# Mutating a minibinder against tramtrack

The target is protein tramtrack, beta isoform (isoform X1), from Tetranychidae; the sequence may cover only one domain.

Target sequence: MSSAQAFCLRRNNHSSDMSEHFERMFKEESLVDVTLSCKDGSIRAHKMVLSACSSYFKNIFSKFINPYQYPVVIMKDVPFADLRAIVEFIYRGEVFVPQEQLASVLKSAESLKVKGLSDVNVNKSQLIPRQQQHISGEHSAGQLGANVPLQHISSGVHGQAEFAATQPHNFLLTKQG

Starting binder sequence: MSEEERRRFRALARLISASSPGRPAVIFINSSRLSREERRFWRRFRRYMRRRGFRITLYFLDD

All structures and binding changes here come from computational prediction of each variant's interface, not from measurement.

## Trial 1: A18E

A18E is predicted to be neutral relative to the starting design, which remains the current lead. Ala18, in the binder's first helix, hydrogen bonds through its backbone to target Arg44. Glutamate could in principle pair with that arginine, but it only grazes it.

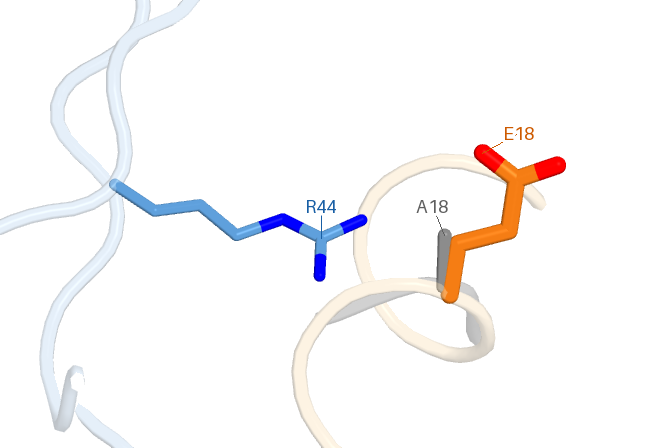
A18E beside target Arg44, with the old side chain in gray, the new one in orange and target residues in blue. In every panel, a dashed line is a polar contact in that particular model; some don't hold up in repeat predictions, and the text doesn't count them.

## Trial 2: R33A

Predicted affinity is essentially unchanged by R33A, and the mutation is set aside. The binder's loop residue Arg33 only brushes target Lys76 and Asp77, and alanine makes no lasting contact, so the long side chain seems to contribute little.

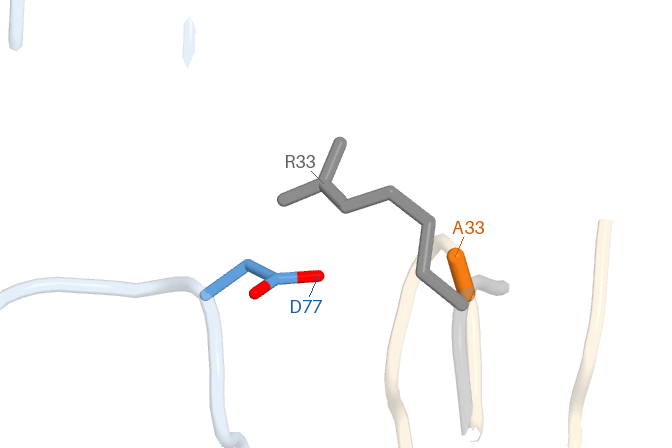
R33A near target Asp77.

## Trial 3: I16W

I16W underperforms in silico. Ile16, in the binder's first helix, lightly touches target Val72, whereas tryptophan finds no stable partner. Binder Thr57 also loses its hydrogen bond to target Gln69, suggesting that the bulky ring disturbs the fit beyond its own site.

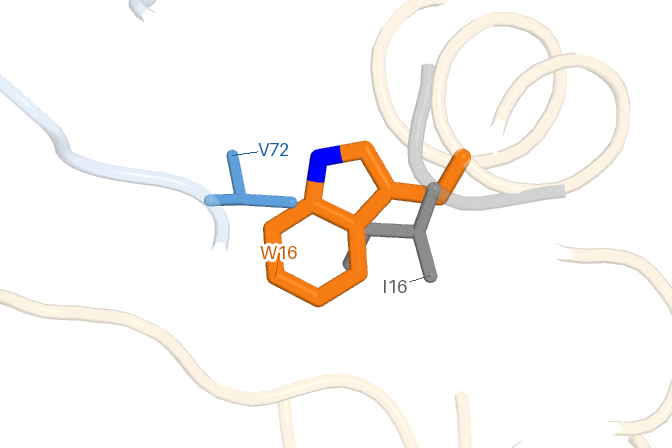
I16W near target Val72.

## Trial 4: A18Y

With A18Y, predicted binding stays about the same. Tyrosine lies against target Arg44 and hydrogen bonds to it, where alanine offered a backbone hydrogen bond. Aromatic rings often pair well with arginine, but the added contact brings no evident gain, and the binder keeps Ala18.

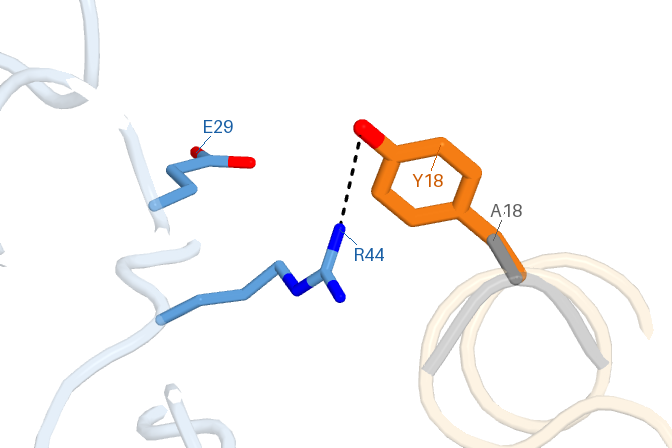
A18Y with target Glu29 and Arg44.

## Trial 5: S19H+E38M

S19H+E38M is predicted to be deleterious. In the binder's first helix, His19 keeps serine's contact with target Tyr70 and reaches Val32, but lacks the hydrogen bond to Thr35. In the second helix, Met38 still rests against target Lys76 but cannot form glutamate's salt bridge. Binder Phe28 also loses contact with target Pro71. Either polar loss could matter, and this trial cannot separate them.

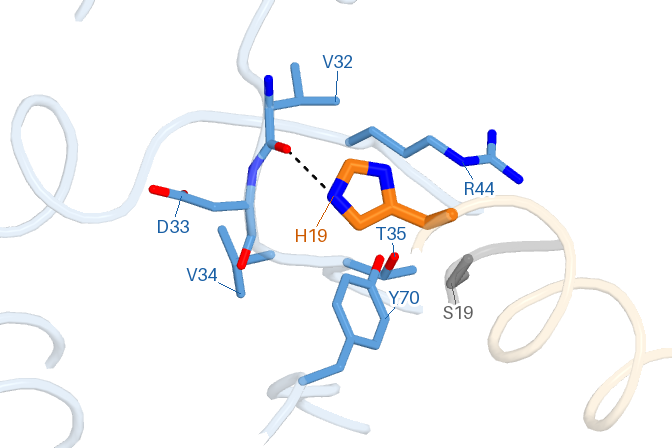
S19H among target residues including Val32, Thr35, Arg44 and Tyr70.

## Trial 6: A18L+S31T

Predicted affinity is lower for A18L+S31T, so the starting design is still the current lead. Binder Leu18 loses alanine's backbone hydrogen bond to target Arg44, while the binder's loop residue Thr31 only skims target Lys76, against which serine had packed. Both sites loosen, and either may be responsible.

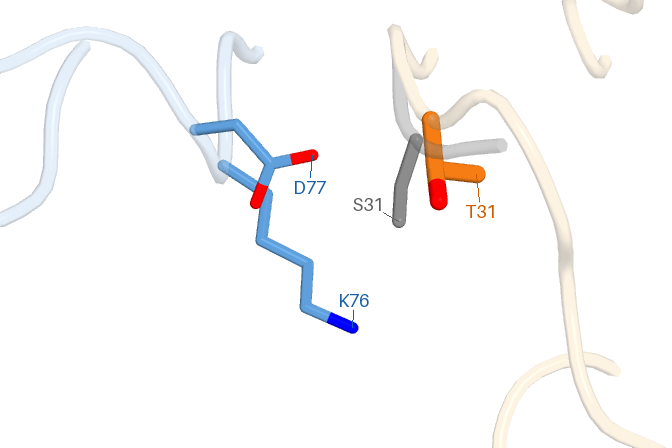
S31T beside target Lys76 and Asp77.

## Trial 7: L61Y

L61Y outperforms the starting design in silico by a wide margin and becomes the current lead. On the binder's second strand, Leu61 packed against target Ile60. Tyrosine preserves that contact and adds both packing and a hydrogen bond with target Tyr56. A ring tipped with a hydroxyl plausibly suits this target helix, which offers nonpolar surface alongside a polar partner.

Other contacts shift too. Binder Arg33 gains a backbone hydrogen bond to target Lys76, and binder Asp63 settles against target Tyr56. Meanwhile, binder Asn30 gives up its hydrogen bond and packing with Tyr56, and binder Ile29 leaves target Ile74.

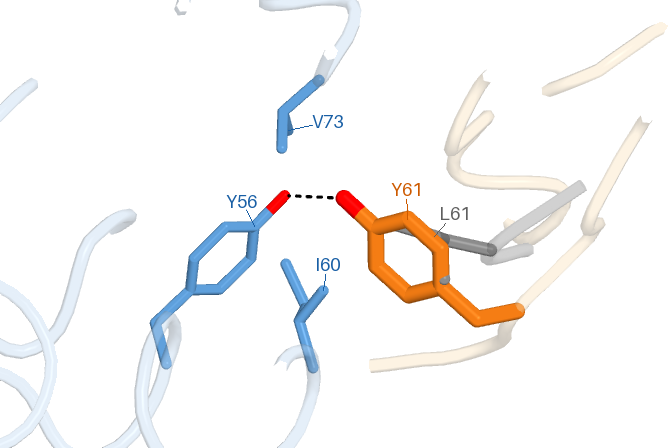
L61Y with target Tyr56, Ile60 and Val73.

## Trial 8: N30V

Adding N30V to the current lead makes predicted binding much weaker. Asn30, on the binder's first strand, has only a glancing contact with target Tyr56; valine packs against target Ile74 instead. The pose shifts: binder Tyr61 loses its hydrogen bond to Tyr56, and binder Val26 and Phe28 leave target Pro71, although binder Tyr59 meets target Phe64. Asparagine may therefore matter by keeping its neighbors in position.

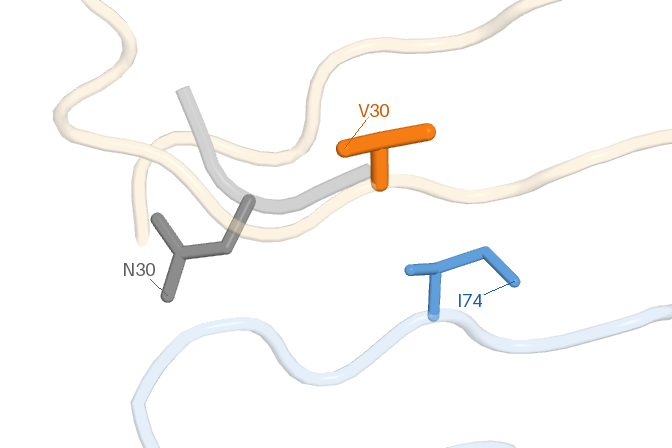
N30V near target Ile74, with the old binder superimposed on the new pose.

## Trial 9: F28R+N30L

F28R+N30L is predicted to be strongly deleterious. Phe28, on the binder's first strand, sits among target Ile60, Phe64, Pro71 and Val73, and its backbone pairs with target Val72 and Ile74. The variant cannot be placed reliably, so its contacts are unknown. Burying a charge in that nonpolar patch is probably costly, but replacing binder Asn30 may also contribute, as the previous trial suggests.

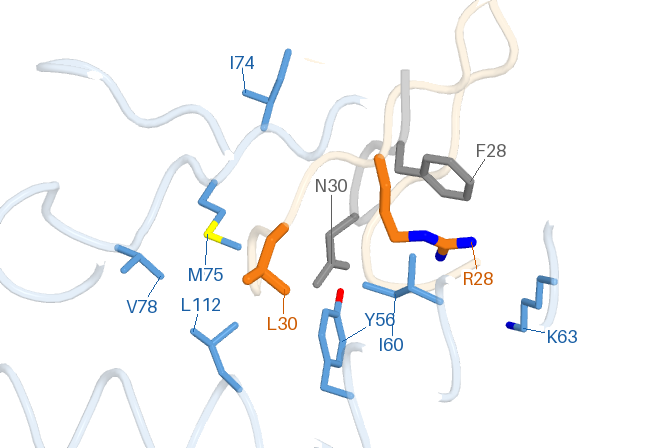
F28R+N30L with target residues including Tyr56, Ile60 and Ile74.

## Trial 10: V26L

V26L performs on a par with the current lead in silico and is not kept. Val26, on the binder's first strand, touches target Phe64, Gln69 and Pro71. Leucine packs only against Gln69, but the backbone hydrogen bonds to target Tyr70 and Val72 survive. Some loss of side-chain contact appears tolerable here.

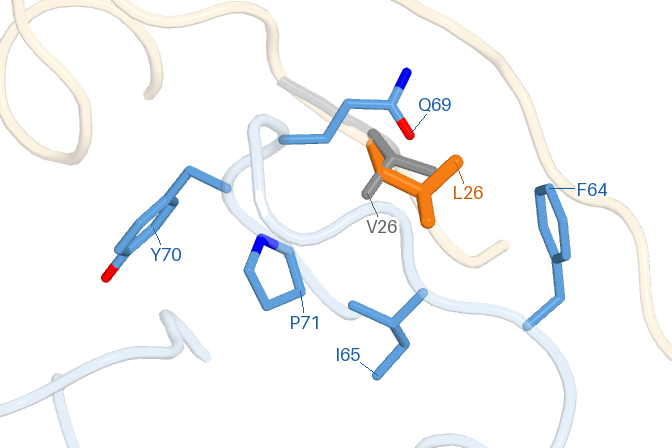
V26L among target Phe64, Ile65, Gln69, Tyr70 and Pro71.

## Trial 11: A25V+V26I

Predicted affinity holds steady with A25V+V26I, and neither mutation is carried forward. On the binder's first strand, Val25 packs against target Val72, whereas alanine only brushed Gln69 and Tyr70. Ile26 reproduces valine's contacts, and binder Arg23 gains a hydrogen bond to the backbone of target Tyr68. The contacts do not explain why these additions bring no benefit.

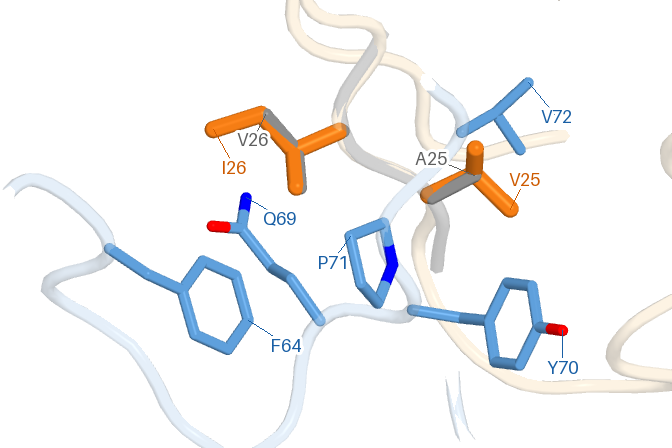
A25V+V26I with target Phe64, Gln69, Tyr70, Pro71 and Val72.

## Trial 12: I16L

I16L is predicted to be neutral, so the binder retains Ile16. Leucine sits more firmly against target Val72 than isoleucine does. Taken with I16W, this suggests that the site accommodates a medium aliphatic side chain more readily than a large ring.

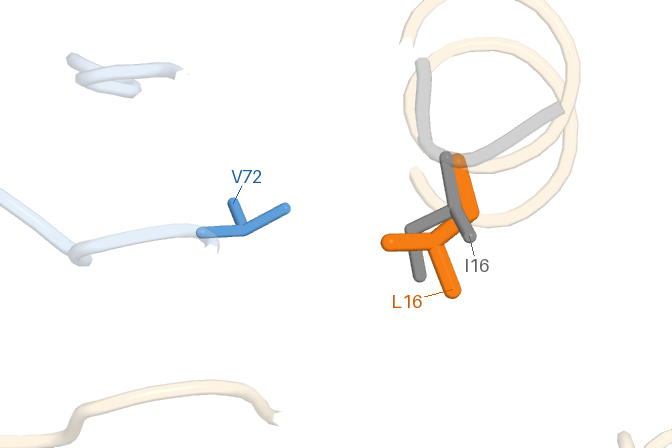
I16L beside target Val72.

## Trial 13: V26Y

Predicted affinity is far lower with V26Y. Binder Tyr26 keeps the backbone pairing and the contacts with target Phe64 and Gln69, but loses Pro71. Leucine also lost Pro71 without a penalty, so that loss alone is an unlikely explanation. The ring may instead be too large to sit comfortably beside the paired strands.

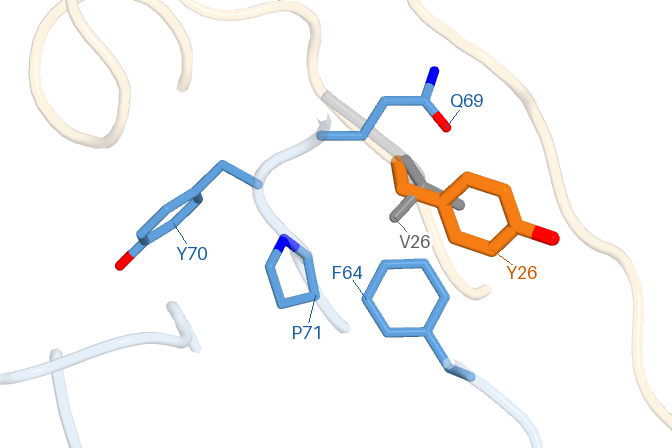
V26Y among target Phe64, Gln69, Tyr70 and Pro71.

## Trial 14: R23T+D63W

R23T+D63W underperforms the current lead heavily in silico. Both positions lie in binder loops. Thr23 contacts target Gln69 in place of arginine's partner Tyr70, while Trp63 rests on target Tyr56 as aspartate did. Binder Ile29 regains target Ile74. Losing the contact between arginine and the ring, or crowding the binder's C-terminus, could account for the result.

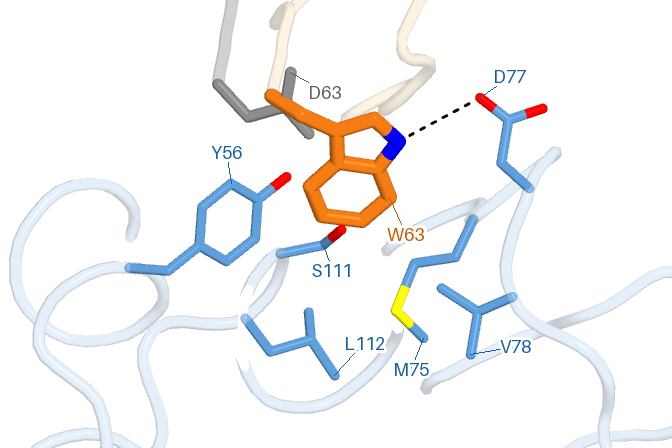
D63W with target residues including Tyr56, Met75 and Leu112, with the old binder superimposed on the new pose.

## Trial 15: R23M+E38R

For R23M+E38R, predicted binding is much weaker. Binder Met23 lies against target Tyr68 and Gln69 instead of Tyr70. Binder Arg38 loses glutamate's salt bridge to target Lys76 and finds no replacement, plausibly because like charges repel. The backbone hydrogen bond from binder Arg33 to Lys76 also disappears, as does the contact between binder Asp63 and target Tyr56. Neither mutation can be blamed alone.

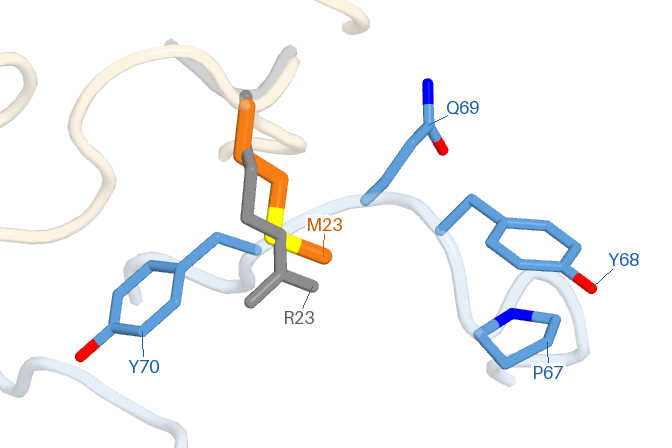
R23M beside target Pro67, Tyr68, Gln69 and Tyr70.

## Trial 16: S19H+I27L

S19H+I27L is predicted to be beneficial, and both mutations join L61Y in the current lead. Binder His19 keeps serine's hydrogen bond to target Thr35 and its contact with Tyr70, and adds packing against Thr35 and Arg44. On the binder's first strand, Leu27 covers target Val72 and Ile74 as isoleucine did, and Ile29 returns to Ile74.

Histidine can supply both a flat surface and a hydrogen bond, yet in trial 5 it missed Thr35. Its effect may depend on the surrounding sequence, and the gain here belongs to the pair.

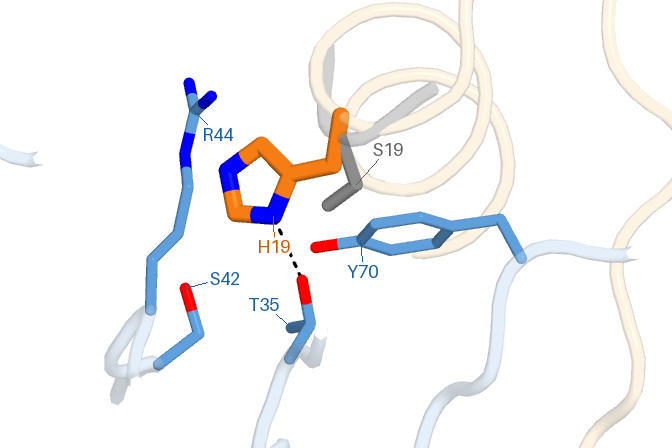
S19H with target Thr35, Ser42, Arg44 and Tyr70.

## Trial 17: F28V+E38Q

F28V+E38Q has lower predicted affinity than the current lead. Binder Val28 maintains the backbone pairing and touches target Ile60 and Val73, but no longer reaches Ile65 or Pro71 as phenylalanine did. Uncharged Gln38 on the binder loses the salt bridge to target Lys76. A less well filled patch and a missing charge pair are both plausible causes.

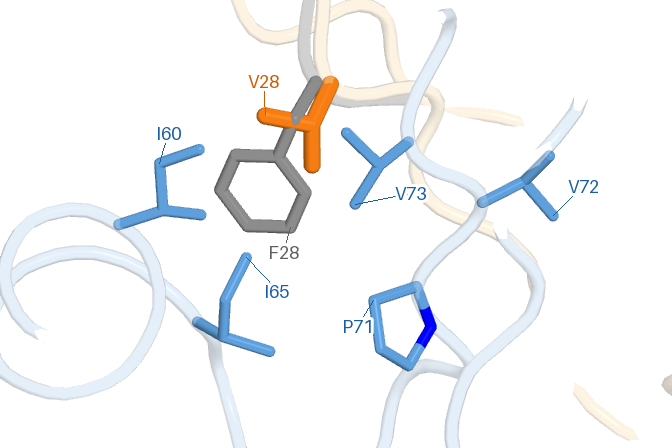
F28V among target Ile60, Ile65, Pro71, Val72 and Val73.

## Trial 18: V26I

V26I leaves predicted binding about where it was, and the current lead stands. Like valine, binder Ile26 touches target Gln69 and Pro71 and pairs with the backbone of Tyr70 and Val72. The extra carbon seems to fit without adding anything, consistent with trial 11.

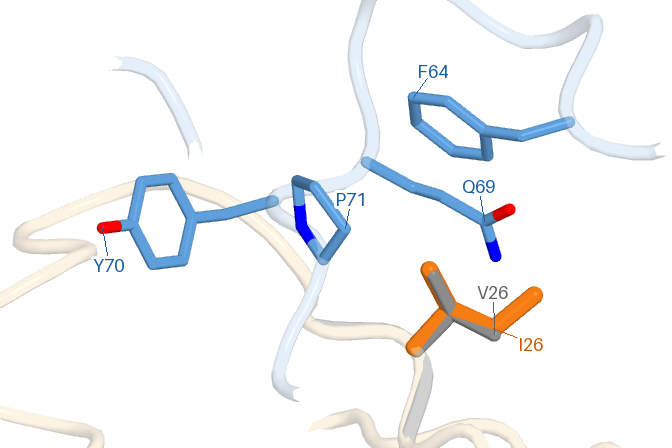
V26I with target Phe64, Gln69, Tyr70 and Pro71.

## The final design

The best design carries S19H+I27L+L61Y. Its predicted binding is far stronger than that of the starting design, and its interface is modelled with confidence.

Final sequence: MSEEERRRFRALARLISAHSPGRPAVLFINSSRLSREERRFWRRFRRYMRRRGFRITLYFYDD

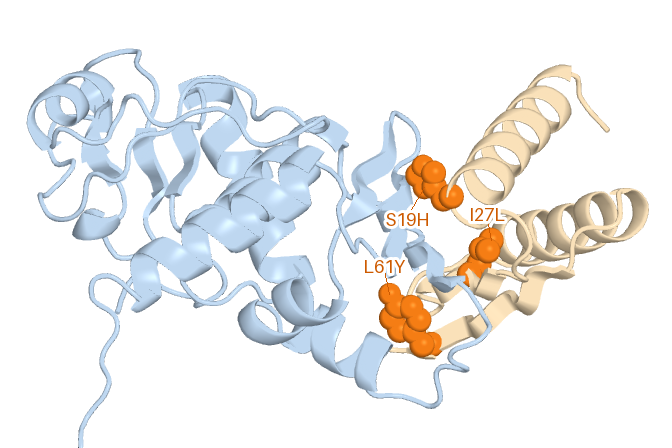
The whole final complex, with the target in pale blue, the binder in pale orange and the side chains changed by S19H+I27L+L61Y as orange spheres.

## What this target wants from a binder

The predictions favor a binder strand whose backbone pairs with target Tyr70, Val72 and Ile74, supported by nonpolar side chains. Binder position 26 accepts valine, isoleucine or leucine, Leu27 covers target Val72 and Ile74, and Phe28 fills the patch around target Ile60, Pro71 and Val73.

Around this strand, the clearest predicted gain comes from tyrosine at binder position 61, which packs against and hydrogen bonds to target Tyr56. Binder His19, facing target Thr35, is favored together with Leu27. The predictions also support keeping binder Glu38 opposite target Lys76 and binder Arg23 against target Tyr70, although these positions, like Phe28, were changed only in pairs.

They disfavor large aromatic rings at binder positions 16 and 26, nonpolar replacements for Asn30, and combinations that shrink or charge position 28 or remove the negative charge at position 38.